# Mutating a nanobody against a bacterial thioredoxin

The target was a thiol reductase thioredoxin from a Deltaproteobacteria bacterium.

Target sequence: MGIFDWFKAADGVRPAAIRTLPQWQEQVKKAENPVILEVWSDNCPPCRRMVPVLDKVASRYAGRVTVVTVGTDADLALLRMLQVRSTPTVVIYDRGEELGRMVGFRPEGWFHQMIEAEFPSATA

Starting nanobody, numbered sequentially along the chain: QVQLQESGGGLVQAGGSLRLSCAASGSIESGGFMGWYRQAPGKQREFVAISGGRAARYAGSVKGRFTISRDNAKNTVYLQMNSLEPEDTAVYYCNVWGGDGRYWGQGTQVTVSA

Predicted complex (target, then binder):
């Protein structure tokens, strides 16, 4: 409830859905900022729990950290390149290079702590 | 719960090398991130290196001199520190991003003499 009522400047920034390998190349591989990429599927309760989390992360770090999503209905070329075996999976990129990935739901605080610790220029 | 134990710190002359190890015990979820931070006296803890199993990311001050690596079968992360300088003197902490939060080791002292 609290402060969310005042936060309007970033309310419109949401994770971008990508579906194709060229979109990944443009929005992830070529990105100058860190990218958080979530792979999700239908019939996935922890994926649904991630939606408001990633909405808030995308909004809070707009312009400094990019959040994208890839559904398992995306193009096969993209899904094969990502090699995700379960959902949700969060893949973290630094300037186009994958640092690593985590499987399963993560709360909003996890992302704030990780971004502040590992990408401190993004928290300014 | 995860417990982390660093080892390999010590006293070394400038230009020397050290290899730090950090063994994790307890339940670590797959695909986690492991890394190293350091804290010099009177300063805030600062980032050194991180690896999630694919690429590695380094602080600019250590790039080219330090190398992070990990052995997932042993739940161990390493920091190879070459060309050490007195400015590298600090307590080095390893950390792990687990599923339920971030875990820190107790630290290992590295002292680099001129």

All structures here were computed, and the binding outcomes were predicted from those models rather than measured.

1. The first candidate changed arginine 54 to glutamate in the nanobody's CDR2 loop. The arginine had formed a salt bridge with the target's Glu98 while sitting near the like-charged Arg101. The mutation was expected to reduce affinity, and the starting design remained the parent. No reliable pose emerged, but placing a negative charge beside Glu98 probably cost more than relieving the repulsion from Arg101 could repay.

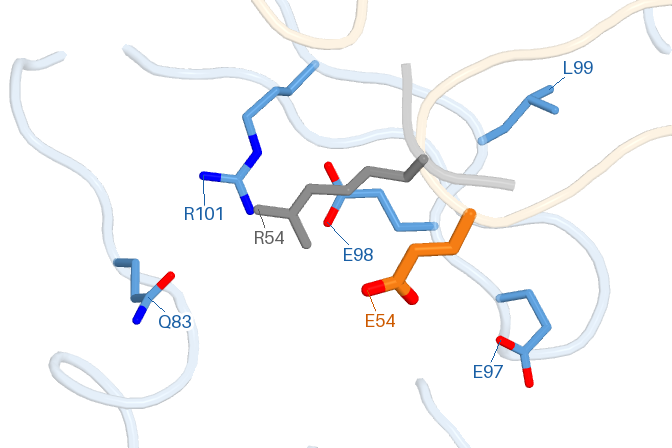
Arginine 54 to glutamate near target Glu98 and Arg101, with the old side chain gray, the new one orange and target residues blue. In every panel, a dashed line is a polar contact in that particular model; a bond that most other predictions lack is treated as absent in the text.

2. Also in CDR2, arginine 57 was changed to glutamine. Arg57 had rested against the target's Asp94, Leu99 and Phe119, with a salt bridge to Asp94 and a hydrogen bond to the backbone of Glu118. This was predicted to destabilize the complex severely. The glutamine's contacts were uncertain, though a shorter, neutral side chain would plausibly struggle to span the same partners.

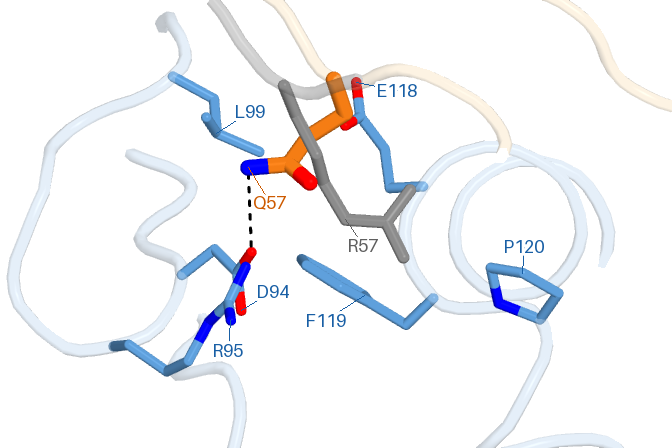
Arginine 57 to glutamine, with target Asp94, Leu99, Glu118 and Phe119.

3. This candidate combined glycine 52 to aspartate in CDR2 with arginine 102 to asparagine in CDR3. Gly52 had grazed the target strand from Leu99 to Arg101, and Arg102 had made a salt bridge with target Glu118. A large loss of affinity was predicted, with no dependable binding pose. Crowding at the strand, loss of the salt bridge or both could have been responsible.

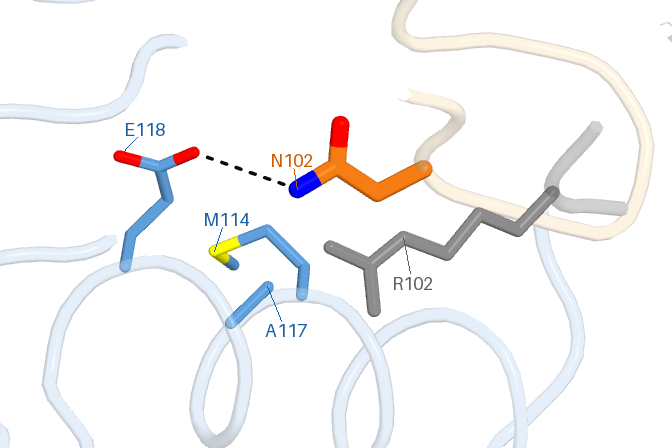
Arginine 102 to asparagine, with target Met114, Ala117 and Glu118.

4. Alanine 56 to threonine altered a CDR2 residue that had only brushed the target's Leu99. The mutation was predicted to be harmful. Such a light contact explained little, and the model left the threonine's placement unresolved.

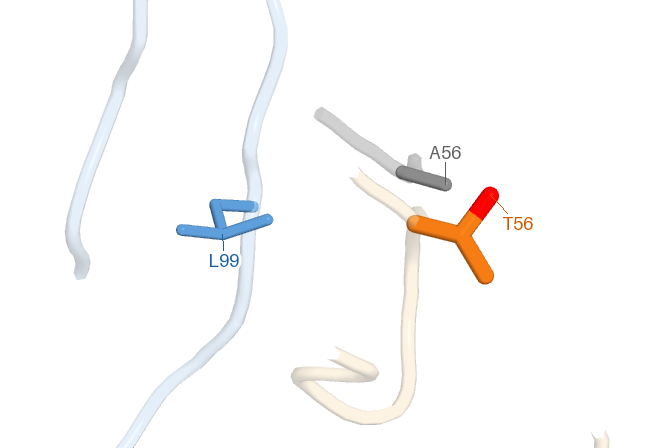
Alanine 56 to threonine beside target Leu99.

5. In CDR1, phenylalanine 33 was changed to tyrosine. Its ring had lain on a largely nonpolar target patch made of Ile92, Leu99, Gly100 and Met102. Affinity was expected to fall sharply. No trustworthy pose was found, but the added hydroxyl may have been too bulky or too polar for that patch.

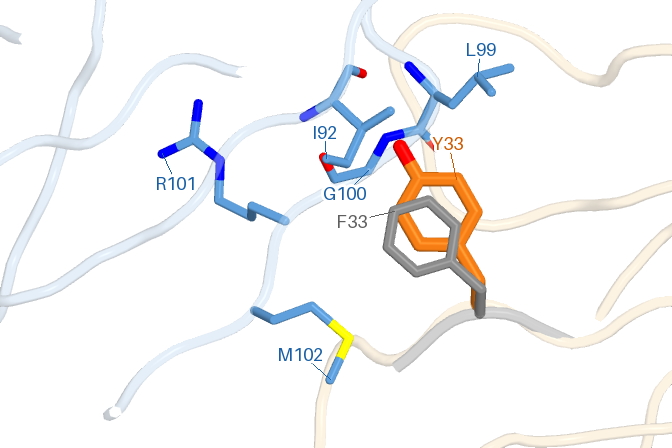
Phenylalanine 33 to tyrosine, overlaid on the parent's pose, with target Ile92, Leu99, Gly100 and Met102.

6. Glycine 52 to tyrosine revisited the CDR2 position that skimmed the target's Leu99, Gly100 and Arg101. The prediction was a strongly destabilized complex, with no settled geometry. Glycine lets a backbone approach another chain closely, so an aromatic ring here probably left too little room for the target strand.

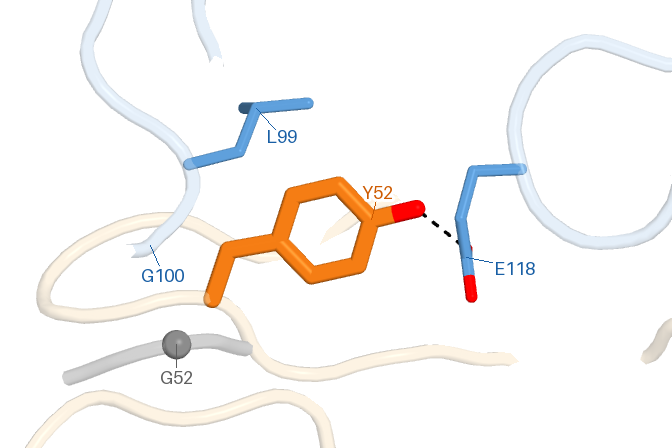
Glycine 52 to tyrosine, with target Leu99, Gly100 and Glu118.

7. Serine 51 to glycine in CDR2 came together with tryptophan 97 to arginine in CDR3. Ser51 had no consistent partner, whereas Trp97 had covered Trp110, Gln113, Met114, Ala117 and Glu118 on a target helix and hydrogen-bonded to Glu118. The pair was predicted to be very harmful, and the nanobody could not be placed reliably. Losing the broad indole ring was the likelier cause, although a more flexible CDR2 could also have contributed.

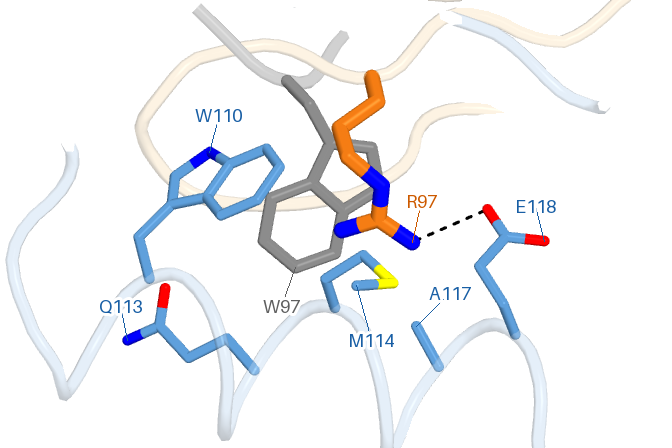
Tryptophan 97 to arginine, with target Trp110, Gln113, Met114, Ala117 and Glu118.

8. Phenylalanine 33 to alanine replaced the CDR1 ring that sat on the target's Ile92, Leu99, Gly100 and Met102. It was expected to reduce affinity greatly. The new contacts could not be established, but a lone methyl group was presumably too small to cover the nonpolar patch.

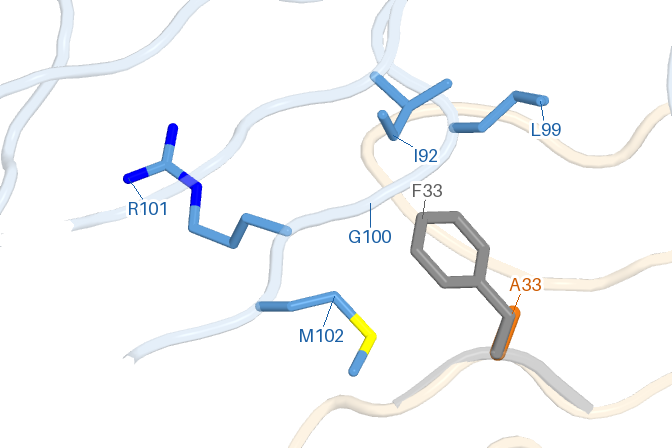
Phenylalanine 33 to alanine, overlaid on the parent's pose, with target Ile92, Leu99, Gly100 and Met102.

9. Isoleucine 50, which leaned on the target's Glu118 from CDR2, was changed to histidine. The complex was predicted to be less stable, and its pose was unclear. Histidine can pair with glutamate, but its flat, polar ring may have fitted this space less well than a branched hydrocarbon.

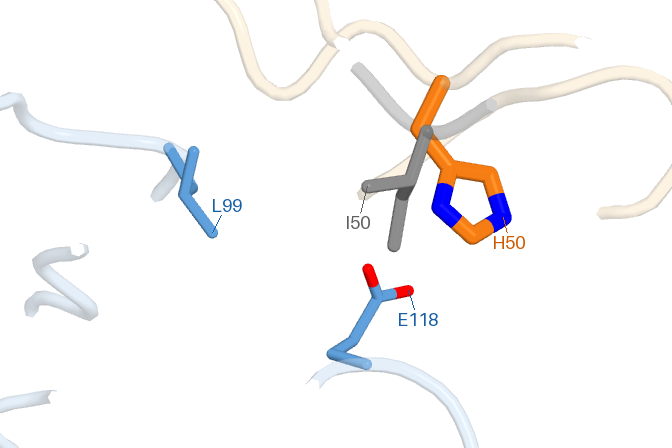
Isoleucine 50 to histidine, with target Leu99 and Glu118.

10. In CDR3, glycine 99 was changed to methionine. The glycine had made only glancing contact with Arg106 in a target loop. This mutation was expected to enhance affinity, and the candidate replaced the starting design as the parent. Met99 lay against Arg106, suggesting that a longer side chain reached surface that glycine had left unused.

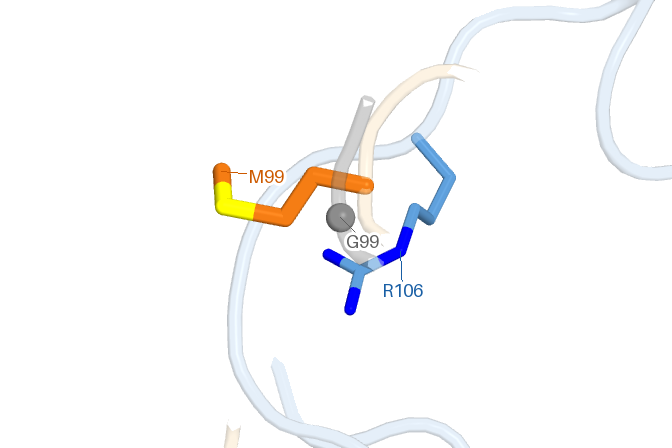
Glycine 99 to methionine beside target Arg106.

11. Glycine 31 to glutamine in CDR1 was paired with tryptophan 97 to valine in CDR3. Gly31 had lightly touched target Arg101, and Trp97 had spanned the helix from Trp110 to Glu118. Together they were predicted to destabilize the complex greatly and were dropped. Gln31 merely grazed target Arg101 and Met102, while Val97 kept only a faint contact with Trp110. The nanobody's Phe33 also traded contacts with Gly100 and Arg101 for Trp110 and Glu118. Lost helix coverage seemed the main cost, though Trp97 was not changed alone.

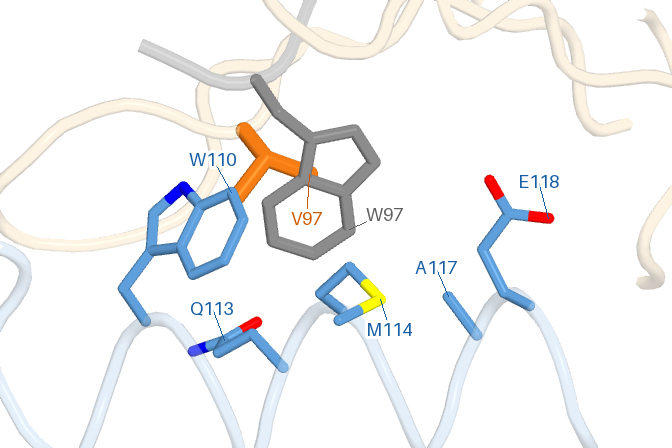
Tryptophan 97 to valine, with target Trp110, Gln113, Met114, Ala117 and Glu118.

12. Glycine 32 to asparagine changed another CDR1 residue at the fringe of target Arg101. Reduced affinity was predicted, so the parent stayed. Asn32 touched Arg101 just as lightly, and the contacts offered no explanation.

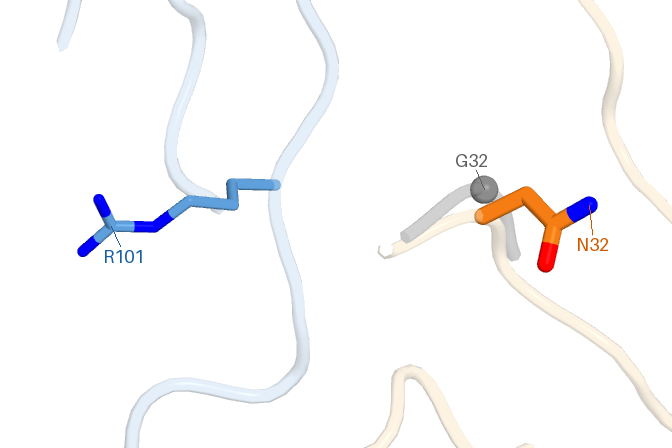
Glycine 32 to asparagine beside target Arg101.

13. This candidate carried glutamate 29 to glutamine in CDR1 and arginine 102 to lysine in CDR3. In the parent, Glu29 touched target Met102, hydrogen-bonded to the Val103 backbone and formed a salt bridge with Arg106, while Arg102 paired with target Glu118. The mutations were predicted to be harmless, but brought no gain and were not kept. Lys102 preserved its salt bridge. Gln29 stayed against Met102 and hydrogen-bonded to Arg106 and the Arg101 backbone, and the nanobody's Ala55 moved its backbone hydrogen bond from target Glu98 to Leu99. The new interactions apparently balanced the lost ones.

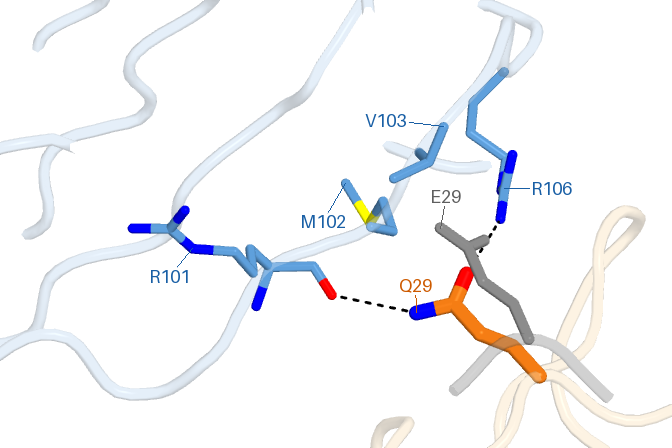
Glutamate 29 to glutamine, with target Arg101, Met102, Val103 and Arg106.

14. Methionine 99 to glutamate put a negative charge on the CDR3 residue lying against target Arg106. Predicted affinity was essentially unchanged, and the parent kept its methionine. Glu99 rested on Arg106 without forming a salt bridge, so contact may have mattered more than charge there. Elsewhere, the nanobody's Arg57 lost both its salt bridge with target Asp94 and its unfavorable proximity to Arg95.

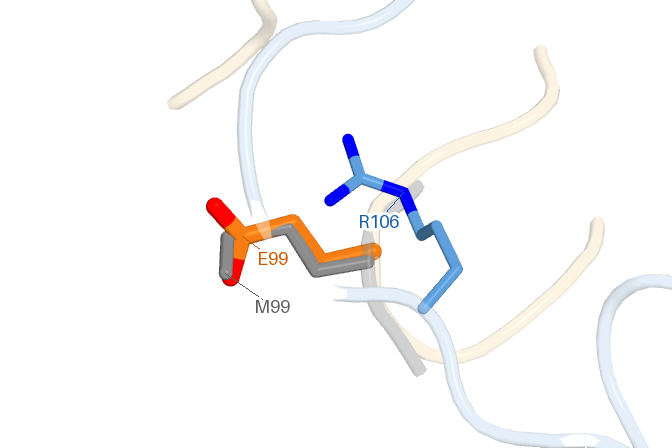
Methionine 99 to glutamate beside target Arg106.

15. Phenylalanine 33 was next changed to leucine. In this parent, the CDR1 ring touched the target's Ile92, the stretch from Leu99 to Met102, and Met114. The mutation was predicted to stabilize the complex and was carried forward. Leu33 contacted just Leu99 and Met114, and the nanobody's Ala55 gained a contact with target Glu97. Set beside tyrosine and alanine, leucine suggested that a medium-sized nonpolar side chain fitted best, even though it touched less of the target.

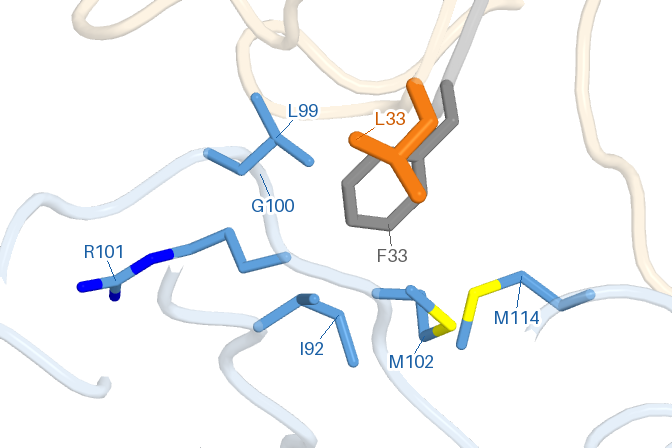
Phenylalanine 33 to leucine, with target Ile92, Leu99, Met102 and Met114.

16. Two CDR3 neighbors changed together, glycine 98 to isoleucine and methionine 99 to glutamate. The Gly98 backbone had hydrogen-bonded to target Trp110, and Met99 had lain against Arg106. The combination was predicted to be helpful and became the parent. Both interactions persisted, while the nanobody's Arg57 lost its salt bridge to Asp94, so the contacts did not account for the gain. Glu99 alone had been neutral in an earlier parent, which hinted at a role for Ile98 without isolating it.

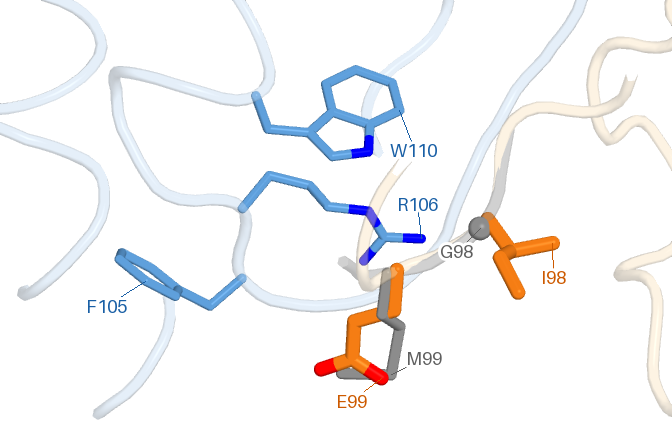
Glycine 98 to isoleucine and methionine 99 to glutamate, with target Phe105, Arg106 and Trp110.

17. Arginine 57 to tyrosine returned to CDR2, where the arginine still lay against target Asp94 and Phe119 and hydrogen-bonded to the Glu118 backbone. A steep drop in affinity was expected, and the mutation was set aside. No convincing pose was available, but a rigid ring probably could not reproduce arginine's flexible reach to that backbone.

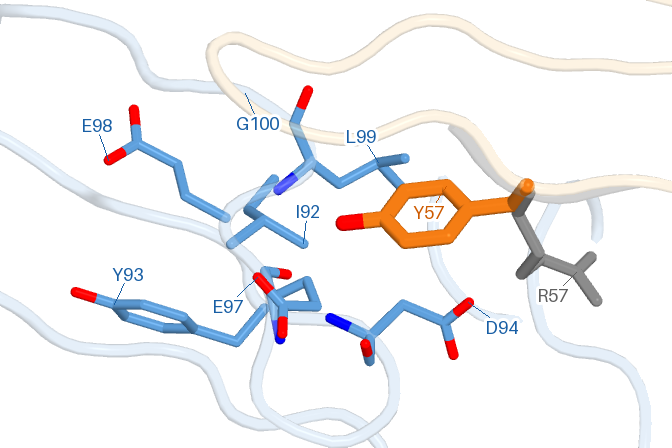
Arginine 57 to tyrosine, overlaid on the parent's pose, with target Asp94, Glu97, Glu98 and Leu99.

18. Arginine 57 to threonine put a small polar residue at the same site, in place of the side chain touching target Asp94, Glu118 and Phe119. It was predicted to be highly harmful, leaving the parent unchanged. The geometry was again uncertain. Because the Asp94 salt bridge was already absent, arginine's value more likely lay in its length and its hydrogen bond to the backbone.

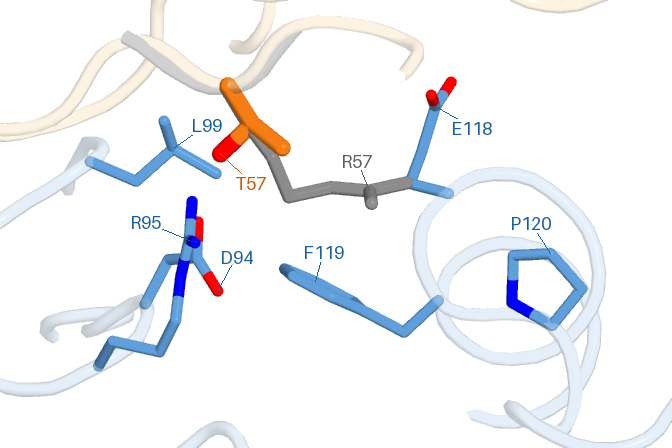
Arginine 57 to threonine, overlaid on the parent's pose, with target Asp94, Glu118 and Phe119.

The best design was candidate 16, which carried phenylalanine 33 to leucine, glycine 98 to isoleucine and glycine 99 to glutamate. Its interface was modeled with confidence, and it was predicted to bind far better than the starting nanobody.

Final sequence: QVQLQESGGGLVQAGGSLRLSCAASGSIESGGLMGWYRQAPGKQREFVAISGGRAARYAGSVKGRFTISRDNAKNTVYLQMNSLEPEDTAVYYCNVWIEDGRYWGQGTQVTVSA

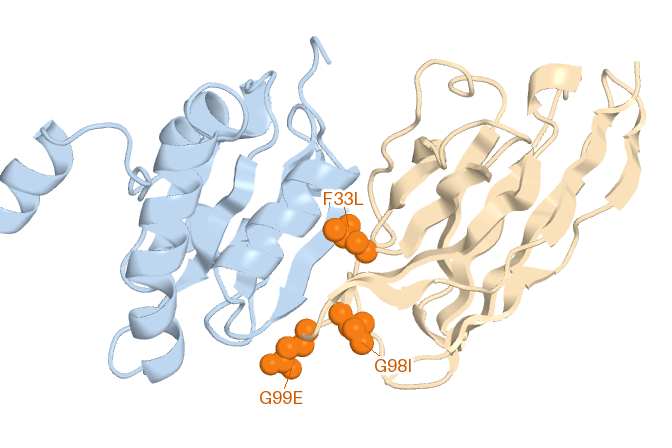
The final complex, with the target pale blue, the nanobody pale orange and side chains that differ from the start as orange spheres.

Overall, the predictions favored a binder that held both the target strand around Leu99 and the helix from Trp110 to Glu118. On the strand, they preferred a medium-sized hydrophobic side chain at binder position 33 and arginine at 54 opposite target Glu98. The binder's Gly31, Gly52 and Ala55 made backbone hydrogen bonds to this strand in the final model, consistent with a close approach that suited small residues.

On the helix, the favored design kept the broad ring of Trp97, with Ile50 and the framework residue Tyr37 against target Glu118 and the long Arg57 reaching that glutamate's backbone. Target Arg106 was more accommodating. It paired with the binder's Glu29 and accepted either methionine or glutamate at position 99, with the best prediction coming from Glu99 alongside Ile98.

The predictions argued against tyrosine or alanine at binder position 33, a negative charge at 54, histidine at 50, larger residues at 32, 52 or 56, and every replacement tried for Arg57. They also strongly disfavored both candidates lacking Trp97, although each carried a second mutation.